# Fitting a minibinder to a class II aldolase/adducin family protein

The surface this binder covers lies on a bacterial class II aldolase/adducin family protein. It is made mostly of loops and short stretches of strand, with charged and polar side chains around a histidine. A helical minibinder of 91 residues lies across it.

Target sequence: MDADLVKHLVHAAAVLNSIGCLPATDGNFSVRSGSRKAIVTRKGLEKRSLSRADLIEVDIDDVQPHEASSEWKLHRELYLARHDVNAILHVHAPELAVFVAAGKIPDVKLLMEAEMTLGRIAMIPYAEPGTSKVGELAVKHGANCGVLLLERHGVVAVGTSISEALHRIERAEFLARVQLRMKLL

Starting binder: GGVKFNKAVAKIKDKELRYLVPDVMISFFQKDKKEFKKHFKEFVKRAKKVGMSDEEIKQLAKDMADLMKSHPDVFDYFFKSEEEFLGLLND

Folding the sequences together gives this model.
């Protein structure tokens, strides 16, 4: 496995943990490591202290590699459909979770950085986690979007790099926090 | 930006041609001019081999350019214009 890609995934996990996005064993990450290859998190792991041992390199054409995240199908469908996506971070972000549960999208126009960098945030209709339907709906409803809210489930950020996907989660989570707290003014 | 290219690639039946797309796009986002030119040349060569017309290949390259131009900090590193990029089809 490419050492720099592993290092960037480990860093992203540490940042996401520091902002509470990785409760229990929730979350899964991947990065494209070649034309047909991706590095993905193993199933059933805490990602708070992600290490190289928690990652495997898989063939993107493999629908469900044995040891890969149970949500790999979602990552796979996005890689197959979107050719500017090289990294995918799926998390359960605390402030965005309010919006995910409510079926609502935070308003990117509230903050200049959010509007400039997040663009349209998509709401993806519910499908049972781990099924191919999740990825099908994400491709259908999330075209052109960098941040996808999976109804009743969680958040997916995509990027041309791990850093871009990470920054999209950080910015979207901050936006959600601001919007929720504005109700207290 | 990129919806047309993504849809066009989804219609390609030849697996090897589809697999060359990530090689082109990865080298683009890495700002690797040498690898980008190599992979783009391989992509065009395979497209011709599987029976795509010059017009179809040019349209696919225009759709790819739209995707690349949605990332202007990377695109501007490689090319001054879409026309310069499309000039690679004549090489």
């Amino acid at each position: 496995m490419d050492a720099d890609l592993v290092k960037h995934l480990v860093h992203a996990a540490a940042v996401l943990n520091s902002i509470g996005c990785l409760p229990a064993t929730d979350g899964n990450f991947s990065v494209r490591s070649g034309s047909r290859k991706a590095i993905v998190t193993r199933k059933g792991l805490e990602k708070r202290s992600l290490s190289r041992a928690d990652l495997i390199e898989v063939d993107i054409d493999d629908v469900q590699p044995h040891e890969a995240s149970s949500e790999w199908k979602l990552h796979r469908e996005l890689y197959l459909a979107r050719h500017d996506v090289n990294a995918i971070l799926h998390v359960h972000a605390p402030e965005l979770a309010v919006f995910v549960a409510a079926g609502k999208i935070p308003d990117v126009k509230l903050l200049m950085e959010a509007e400039m960098t997040l663009g349209r945030i998509a709401m993806i209709p519910y499908a049972e986690p781990g099924t191919s339907k999740v990825g099908e709906l994400a491709v259908k409803h999330g075209a052109n979007c960098g941040v996808l809210l999976l109804e009743r489930h969680g958040v997916v950020a995509v990027g041309t790099s791990i850093s871009e996907a990470l920054h999209r989660i950080e910015r979207a989570e901050f936006l959600a926090r601001v919007q929720l707290r504005m109700k207290l003014l | 930006g990129g919806v047309k290219f993504n849809k066009a690639v989804a219609k390609i039946k030849d697996k090897e041609l589809r697999y060359l797309v990530p090689d082109v796009m990865i080298s683009f986002f890495q700002k690797d001019k040498k690898e980008f030119k190599k992979h783009f040349k391989e992509f065009v060569k395979r497209a011709k081999k599987v029976g795509m017309s010059d017009e179809e290949i040019k349209q696919l390259a225009k759709d790819m350019a739209d995707l690349m131009k949605s990332h202007p900090d990377v695109f501007d590193y490689f090319f001054k214009s879409e026309e310069e990029f499309l000039g690679l089809l004549n090489d």

All structures and binding effects here come from computer modelling, not from measurement. Each step mutates the baseline, meaning the best design so far, and is compared with it.

## Step 1: valine in place of Ile26

If only predicted gains in binding count, does valine in place of Ile26 qualify? It does; predicted binding goes up.

On the binder's second helix, Ile26 rests against the target's Arg32 and Gly34. Valine, one carbon shorter, keeps only Arg32. Losing a contact does not explain a gain, so the reason is unclear. Val26 joins the baseline.

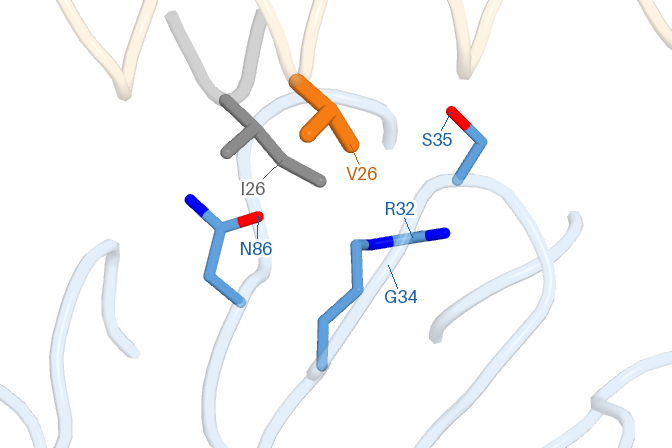
Valine in place of Ile26, with the old side chain gray, the new one orange, and the target's Arg32, Gly34, Ser35 and Asn86 blue. Here and below, any dashes link polar atoms that lie close in one sampled model; the description keeps to bonds found in a majority of the models.

## Step 2: arginine in place of Phe29

Arginine in place of Phe29: keep or toss? Toss; modelled binding worsens.

Phe29, also on the second helix, lies against the target's Asp84 and Thr160. Arginine leaves both and hydrogen-bonds to the target's Asn86, bringing its positive charge near the target's Arg32. The binder's His71 also lets go of Asp84, although the binder's Asn6 gains a bond there. Repulsion and the loss of the ring's contacts probably outweigh the new bonds.

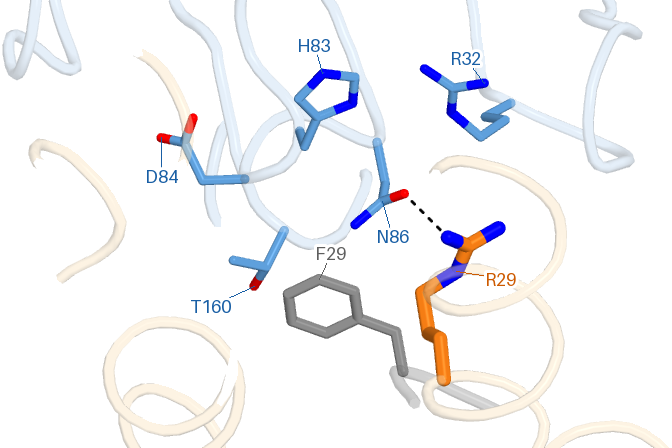
Arginine in place of Phe29, with the target's Arg32, His83, Asp84, Asn86 and Thr160.

## Step 3: glutamine in place of Phe5, arginine in place of Tyr19

Is binding lost with glutamine in place of Phe5 and arginine in place of Tyr19? Yes, predicted binding declines sharply.

In the baseline, Phe5 on the first helix meets the target's His83, and Tyr19 on the second meets the target's Arg36 and Asp61. The mutant cannot be placed reliably on the target, so there are no new contacts to read. This step alone cannot divide the blame, and neither mutation is kept.

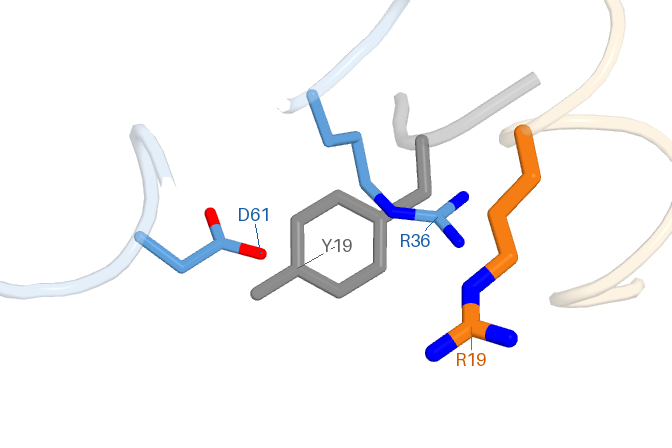
Arginine in place of Tyr19, with the target's Arg36 and Asp61.

## Step 4: valine in place of Phe5

Does valine in place of Phe5 make the cut as a predicted improvement? It doesn't; computed binding falls a long way.

Valine is hydrophobic but probably too short to reach the target's His83, and it makes no consistent contact with the target. The binder's Leu67 also loses His83, while its Phe29 and His71 lose contacts with the target's Asp84. New contacts elsewhere, including the binder's Pro22 against His83, do not make up for this. Phe5 stays.

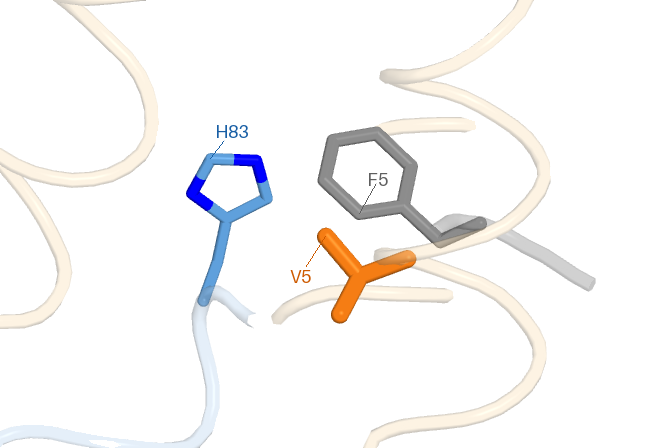
Valine in place of Phe5, with the target's His83.

## Step 5: asparagine in place of Phe5

Keep or toss asparagine in place of Phe5? Toss; binding is predicted to be far worse.

A small polar amide replaces the broad ring that lies against the target's His83, and the modelling finds no dependable arrangement for the complex. Taken with valine, this suggests that the position needs a large nonpolar face.

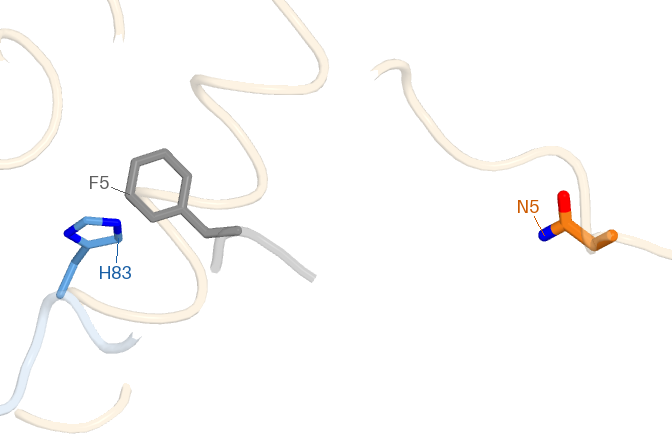
Asparagine in place of Phe5, with the variant laid onto the earlier design's pose beside the target's His83.

## Step 6: aspartate in place of Asn6

Does aspartate in place of Asn6 cost any binding? No, the prediction is a gain.

On the first helix, Asn6 touches the target's Ala81 and Arg82 and hydrogen-bonds to the backbone of His83. Aspartate, nearly the same shape, keeps all this and also rests against His83. That closer fit may offset having its negative charge near the target's Asp84. Asp6 enters the baseline.

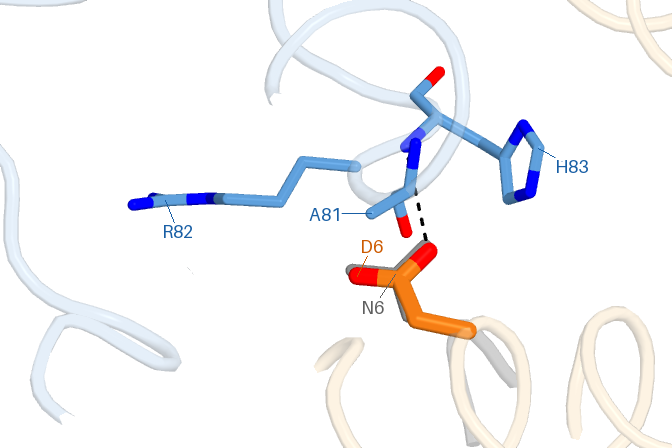
Aspartate in place of Asn6, with the target's Ala81, Arg82 and His83.

## Step 7: aspartate in place of Tyr19, phenylalanine in place of Val26

Do aspartate in place of Tyr19 and phenylalanine in place of Val26 qualify as an improvement? They do; modelled binding rises.

In this baseline Val26 only grazes the target. Phenylalanine spreads across the target's Arg32, Ser33, Gly34 and Ser35, where the absence of a side chain on glycine may let a ring lie close. The binder's Phe29 also gains contact with the target's Asn86.

Asp19 gives up tyrosine's contact with the target's Arg36 and sits near the like charge of its Asp61. Phe26 therefore looks the likelier source of the gain, but neither mutation is tested alone. Both are carried forward.

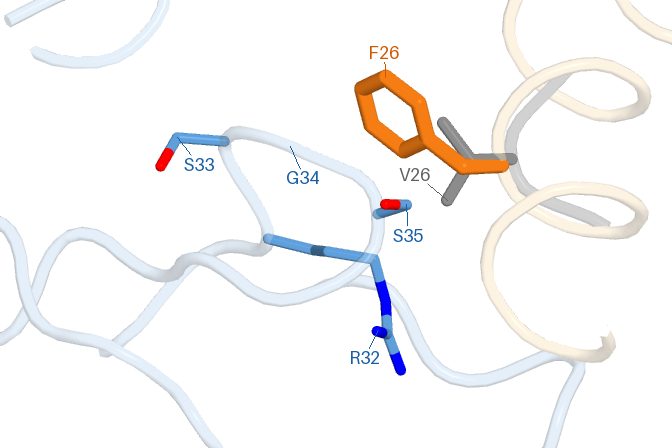
Phenylalanine in place of Val26, with the target's Arg32, Ser33, Gly34 and Ser35.

## Step 8: glutamine in place of Phe5

Glutamine in place of Phe5, this time alone: keep or toss? Toss; computed binding worsens greatly.

Gln5 leaves the target's His83 and hydrogen-bonds to its Asn144, which the binder's Val3 stops touching. The binder's Met25 now reaches His83, but neither new contact appears to replace the ring. This mutation could be enough to account for step 3, so the effect of Arg19 remains unknown.

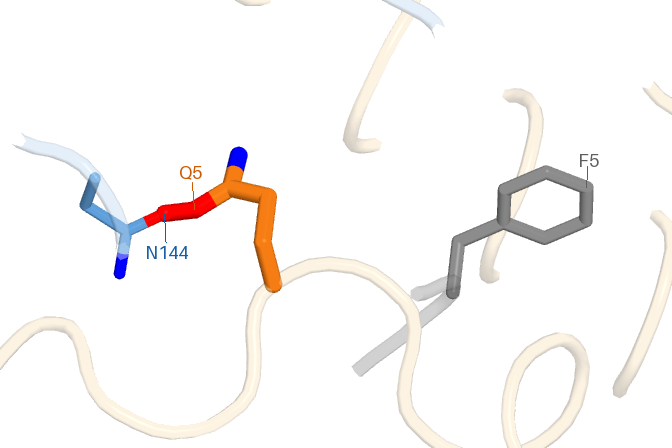
Glutamine in place of Phe5, with the old binder laid onto the new pose beside the target's Asn144.

## Step 9: asparagine in place of Asp6

Is binding lost with asparagine in place of Asp6? No, it is predicted to be about preserved.

The restored asparagine keeps the target's Ala81 and the hydrogen bond to the His83 backbone. It sheds the other contacts with the target's Arg82 and His83, along with the charge near Asp84, and these effects may cancel. Aspartate's advantage in step 6 thus does not clearly hold in this baseline, though Asp6 stays.

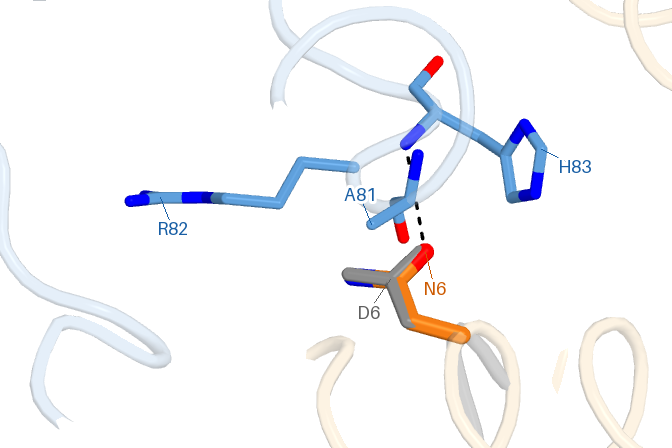
Asparagine in place of Asp6, with the target's Ala81, Arg82 and His83.

## Step 10: leucine in place of Val9

Does leucine in place of Val9 earn a place by improving binding? It doesn't; predicted binding goes down.

Both side chains reach the target's His83 from the first helix. With leucine, the binder's Asp6 gains a hydrogen bond to His83 but no longer nestles against the target's Ala81, Arg82 and His83. The extra bulk may nudge the helix out of its seat. Val9 remains.

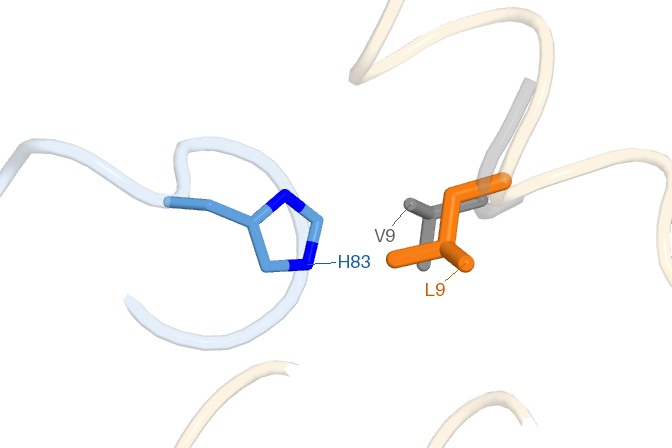
Leucine in place of Val9, with the target's His83.

## Step 11: asparagine in place of Asp19

Asparagine in place of Asp19: keep or toss? Either would do; modelled binding is essentially unaffected.

The neutral amide removes the like-charge pairing with the target's Asp61 and touches its Arg36. Both changes look helpful, so the flat result suggests that this repulsion costs little. The baseline retains Asp19.

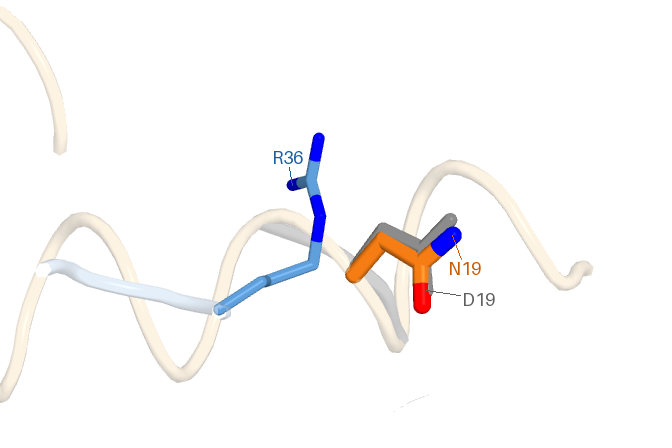
Asparagine in place of Asp19, with the target's Arg36.

## Step 12: tyrosine in place of Phe26, lysine in place of Ser70

Does binding suffer with tyrosine in place of Phe26 and lysine in place of Ser70? No, in the prediction it holds about steady.

Tyr26 covers the same target stretch, Arg32 to Ser35, and adds a hydrogen bond to the Ser33 backbone. On the fourth helix, Ser70 hardly reaches the target's Asp84, whereas lysine forms a salt bridge with it and hydrogen-bonds to the target's Asn144. Polar groups give up bonds to water when they pair, which may explain the lack of gain. Neither mutation is adopted.

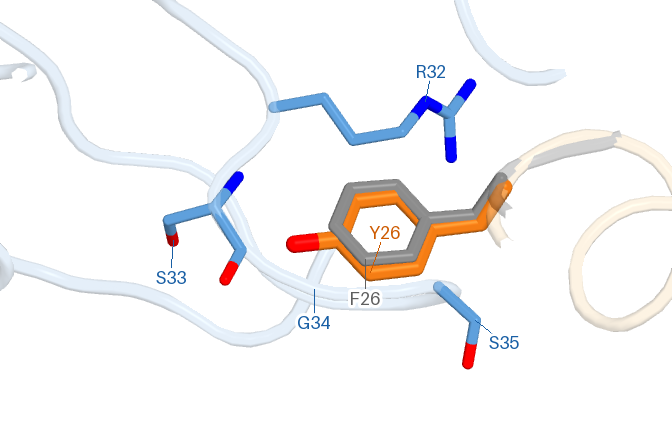
Tyrosine in place of Phe26, with the target's Arg32, Ser33, Gly34 and Ser35.

## Step 13: methionine in place of Leu67, asparagine in place of His71

Do methionine in place of Leu67 and asparagine in place of His71 count as an improvement? They don't; computed binding is roughly flat.

From the fourth helix, methionine meets the target's His83 and Asp84 as leucine does. In the following loop, Asn71 loses histidine's hydrogen bond to Asp84 and only brushes that residue and the target's Thr160. The binder's Asp6 also loses some contact. The His71 bond seems dispensable, unless methionine compensates. The baseline is unchanged.

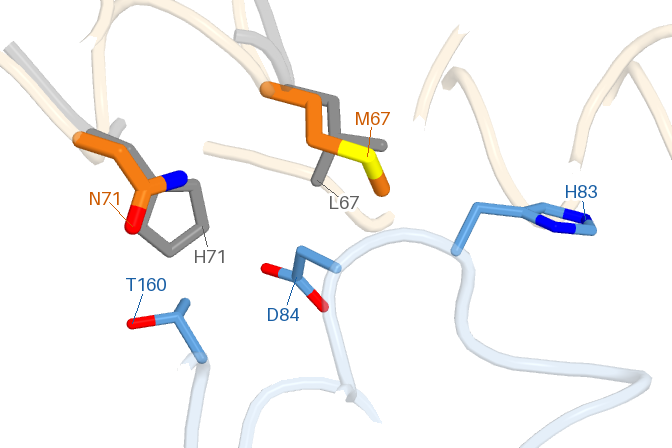
Methionine in place of Leu67 and asparagine in place of His71, with the target's His83, Asp84 and Thr160.

## Step 14: glutamine in place of Phe5, proline in place of Asp23

Keep or toss glutamine in place of Phe5 together with proline in place of Asp23? Toss; predicted binding is much weaker.

Gln5 finds no lasting partner, and the binder's Val9 also loses the target's His83. Pro23 touches the target's Ser35 but cannot make aspartate's hydrogen bond to it, and proline may strain the second helix. Since Gln5 alone brings a large predicted loss, proline's share is unknown.

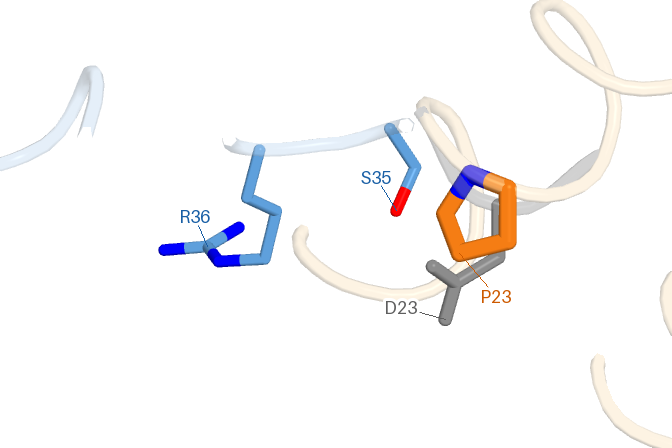
Proline in place of Asp23, with the target's Ser35 and Arg36.

## Step 15: tyrosine in place of Phe5

Is binding lost with tyrosine in place of Phe5? Yes, modelled binding drops steeply.

Tyrosine keeps a ring against the target's His83 and even adds a hydrogen bond to it. However, the binder's Val3 loses the target's Asn144, and its Asp6 loses the target's Ala81 and Arg82. Accommodating the hydroxyl may shift the first helix, so an aromatic ring alone is apparently not enough. Phe5 stays.

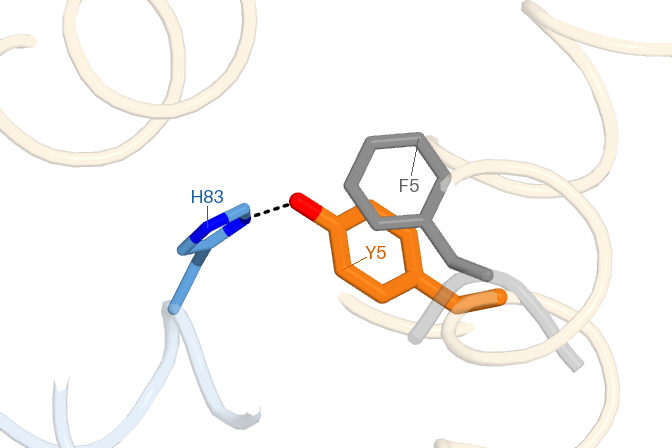
Tyrosine in place of Phe5, with the target's His83.

## Step 16: tyrosine in place of Val3, glutamine in place of Pro22

Do tyrosine in place of Val3 and glutamine in place of Pro22 qualify as a gain? They don't; predicted binding stays about level.

On the first helix, Tyr3 keeps valine's contact with the target's Ala143 and meets Asn144 through a backbone hydrogen bond. On the second, Gln22 trades proline's contacts with the target's Ser35 and Arg36 for a hydrogen bond to Arg32. The binder's Lys15 also forms a salt bridge with the target's Asp61. These exchanges seem to balance, and neither mutation is retained.

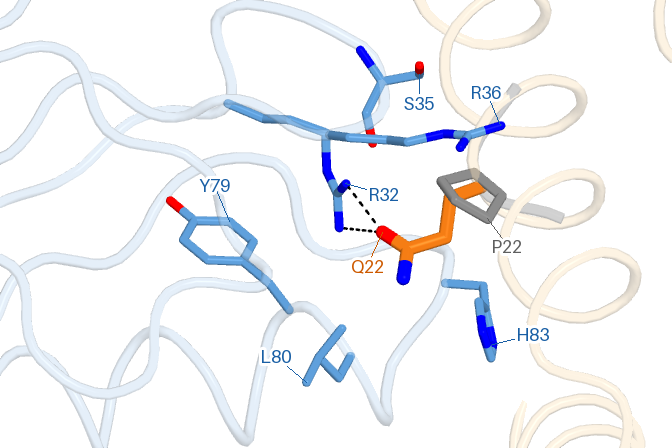
Glutamine in place of Pro22, with the target's Arg32, Ser35, Arg36, Tyr79, Leu80 and His83.

## The resulting design

The best design comes from step 7, with aspartate in place of Asn6, aspartate in place of Tyr19 and phenylalanine in place of the original Ile26. It is predicted to bind far better than the starting binder, and its interface is modelled with confidence.

Final binder: GGVKFDKAVAKIKDKELRDLVPDVMFSFFQKDKKEFKKHFKEFVKRAKKVGMSDEEIKQLAKDMADLMKSHPDVFDYFFKSEEEFLGLLND

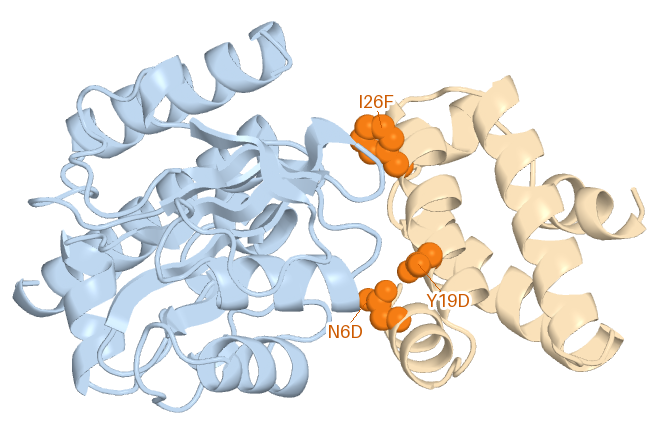
The whole final complex, with the target pale blue, the binder pale orange and the side chains that differ from the start as orange spheres.

## What this target wants from a binder

The predictions favor a close, largely nonpolar fit around the target's His83, supplied by the binder's Phe5, Val9, Val21 and Leu67. Phe5 is the most demanding position tested, since valine, asparagine, glutamine and tyrosine all fare far worse. Position 9 prefers valine to the bulkier leucine. At position 6, aspartate or asparagine provides a hydrogen bond to the His83 backbone.

On the second helix, the predictions favor a ring at position 26 across the target's Arg32 to Ser35, although that support comes from paired mutations. They also favor Phe29 against the target's Asp84, Asn86 and Thr160. Position 19 takes aspartate or asparagine about equally well, and binder positions 3, 22, 67, 70 and 71 tolerate the paired changes tried.

The predictions argue against replacing Phe5, enlarging Val9, or putting arginine at position 29 near the target's Arg32. They also give little reason to trade a snug fit for extra hydrogen bonds or salt bridges, which repeatedly appear on this surface without improving modelled binding.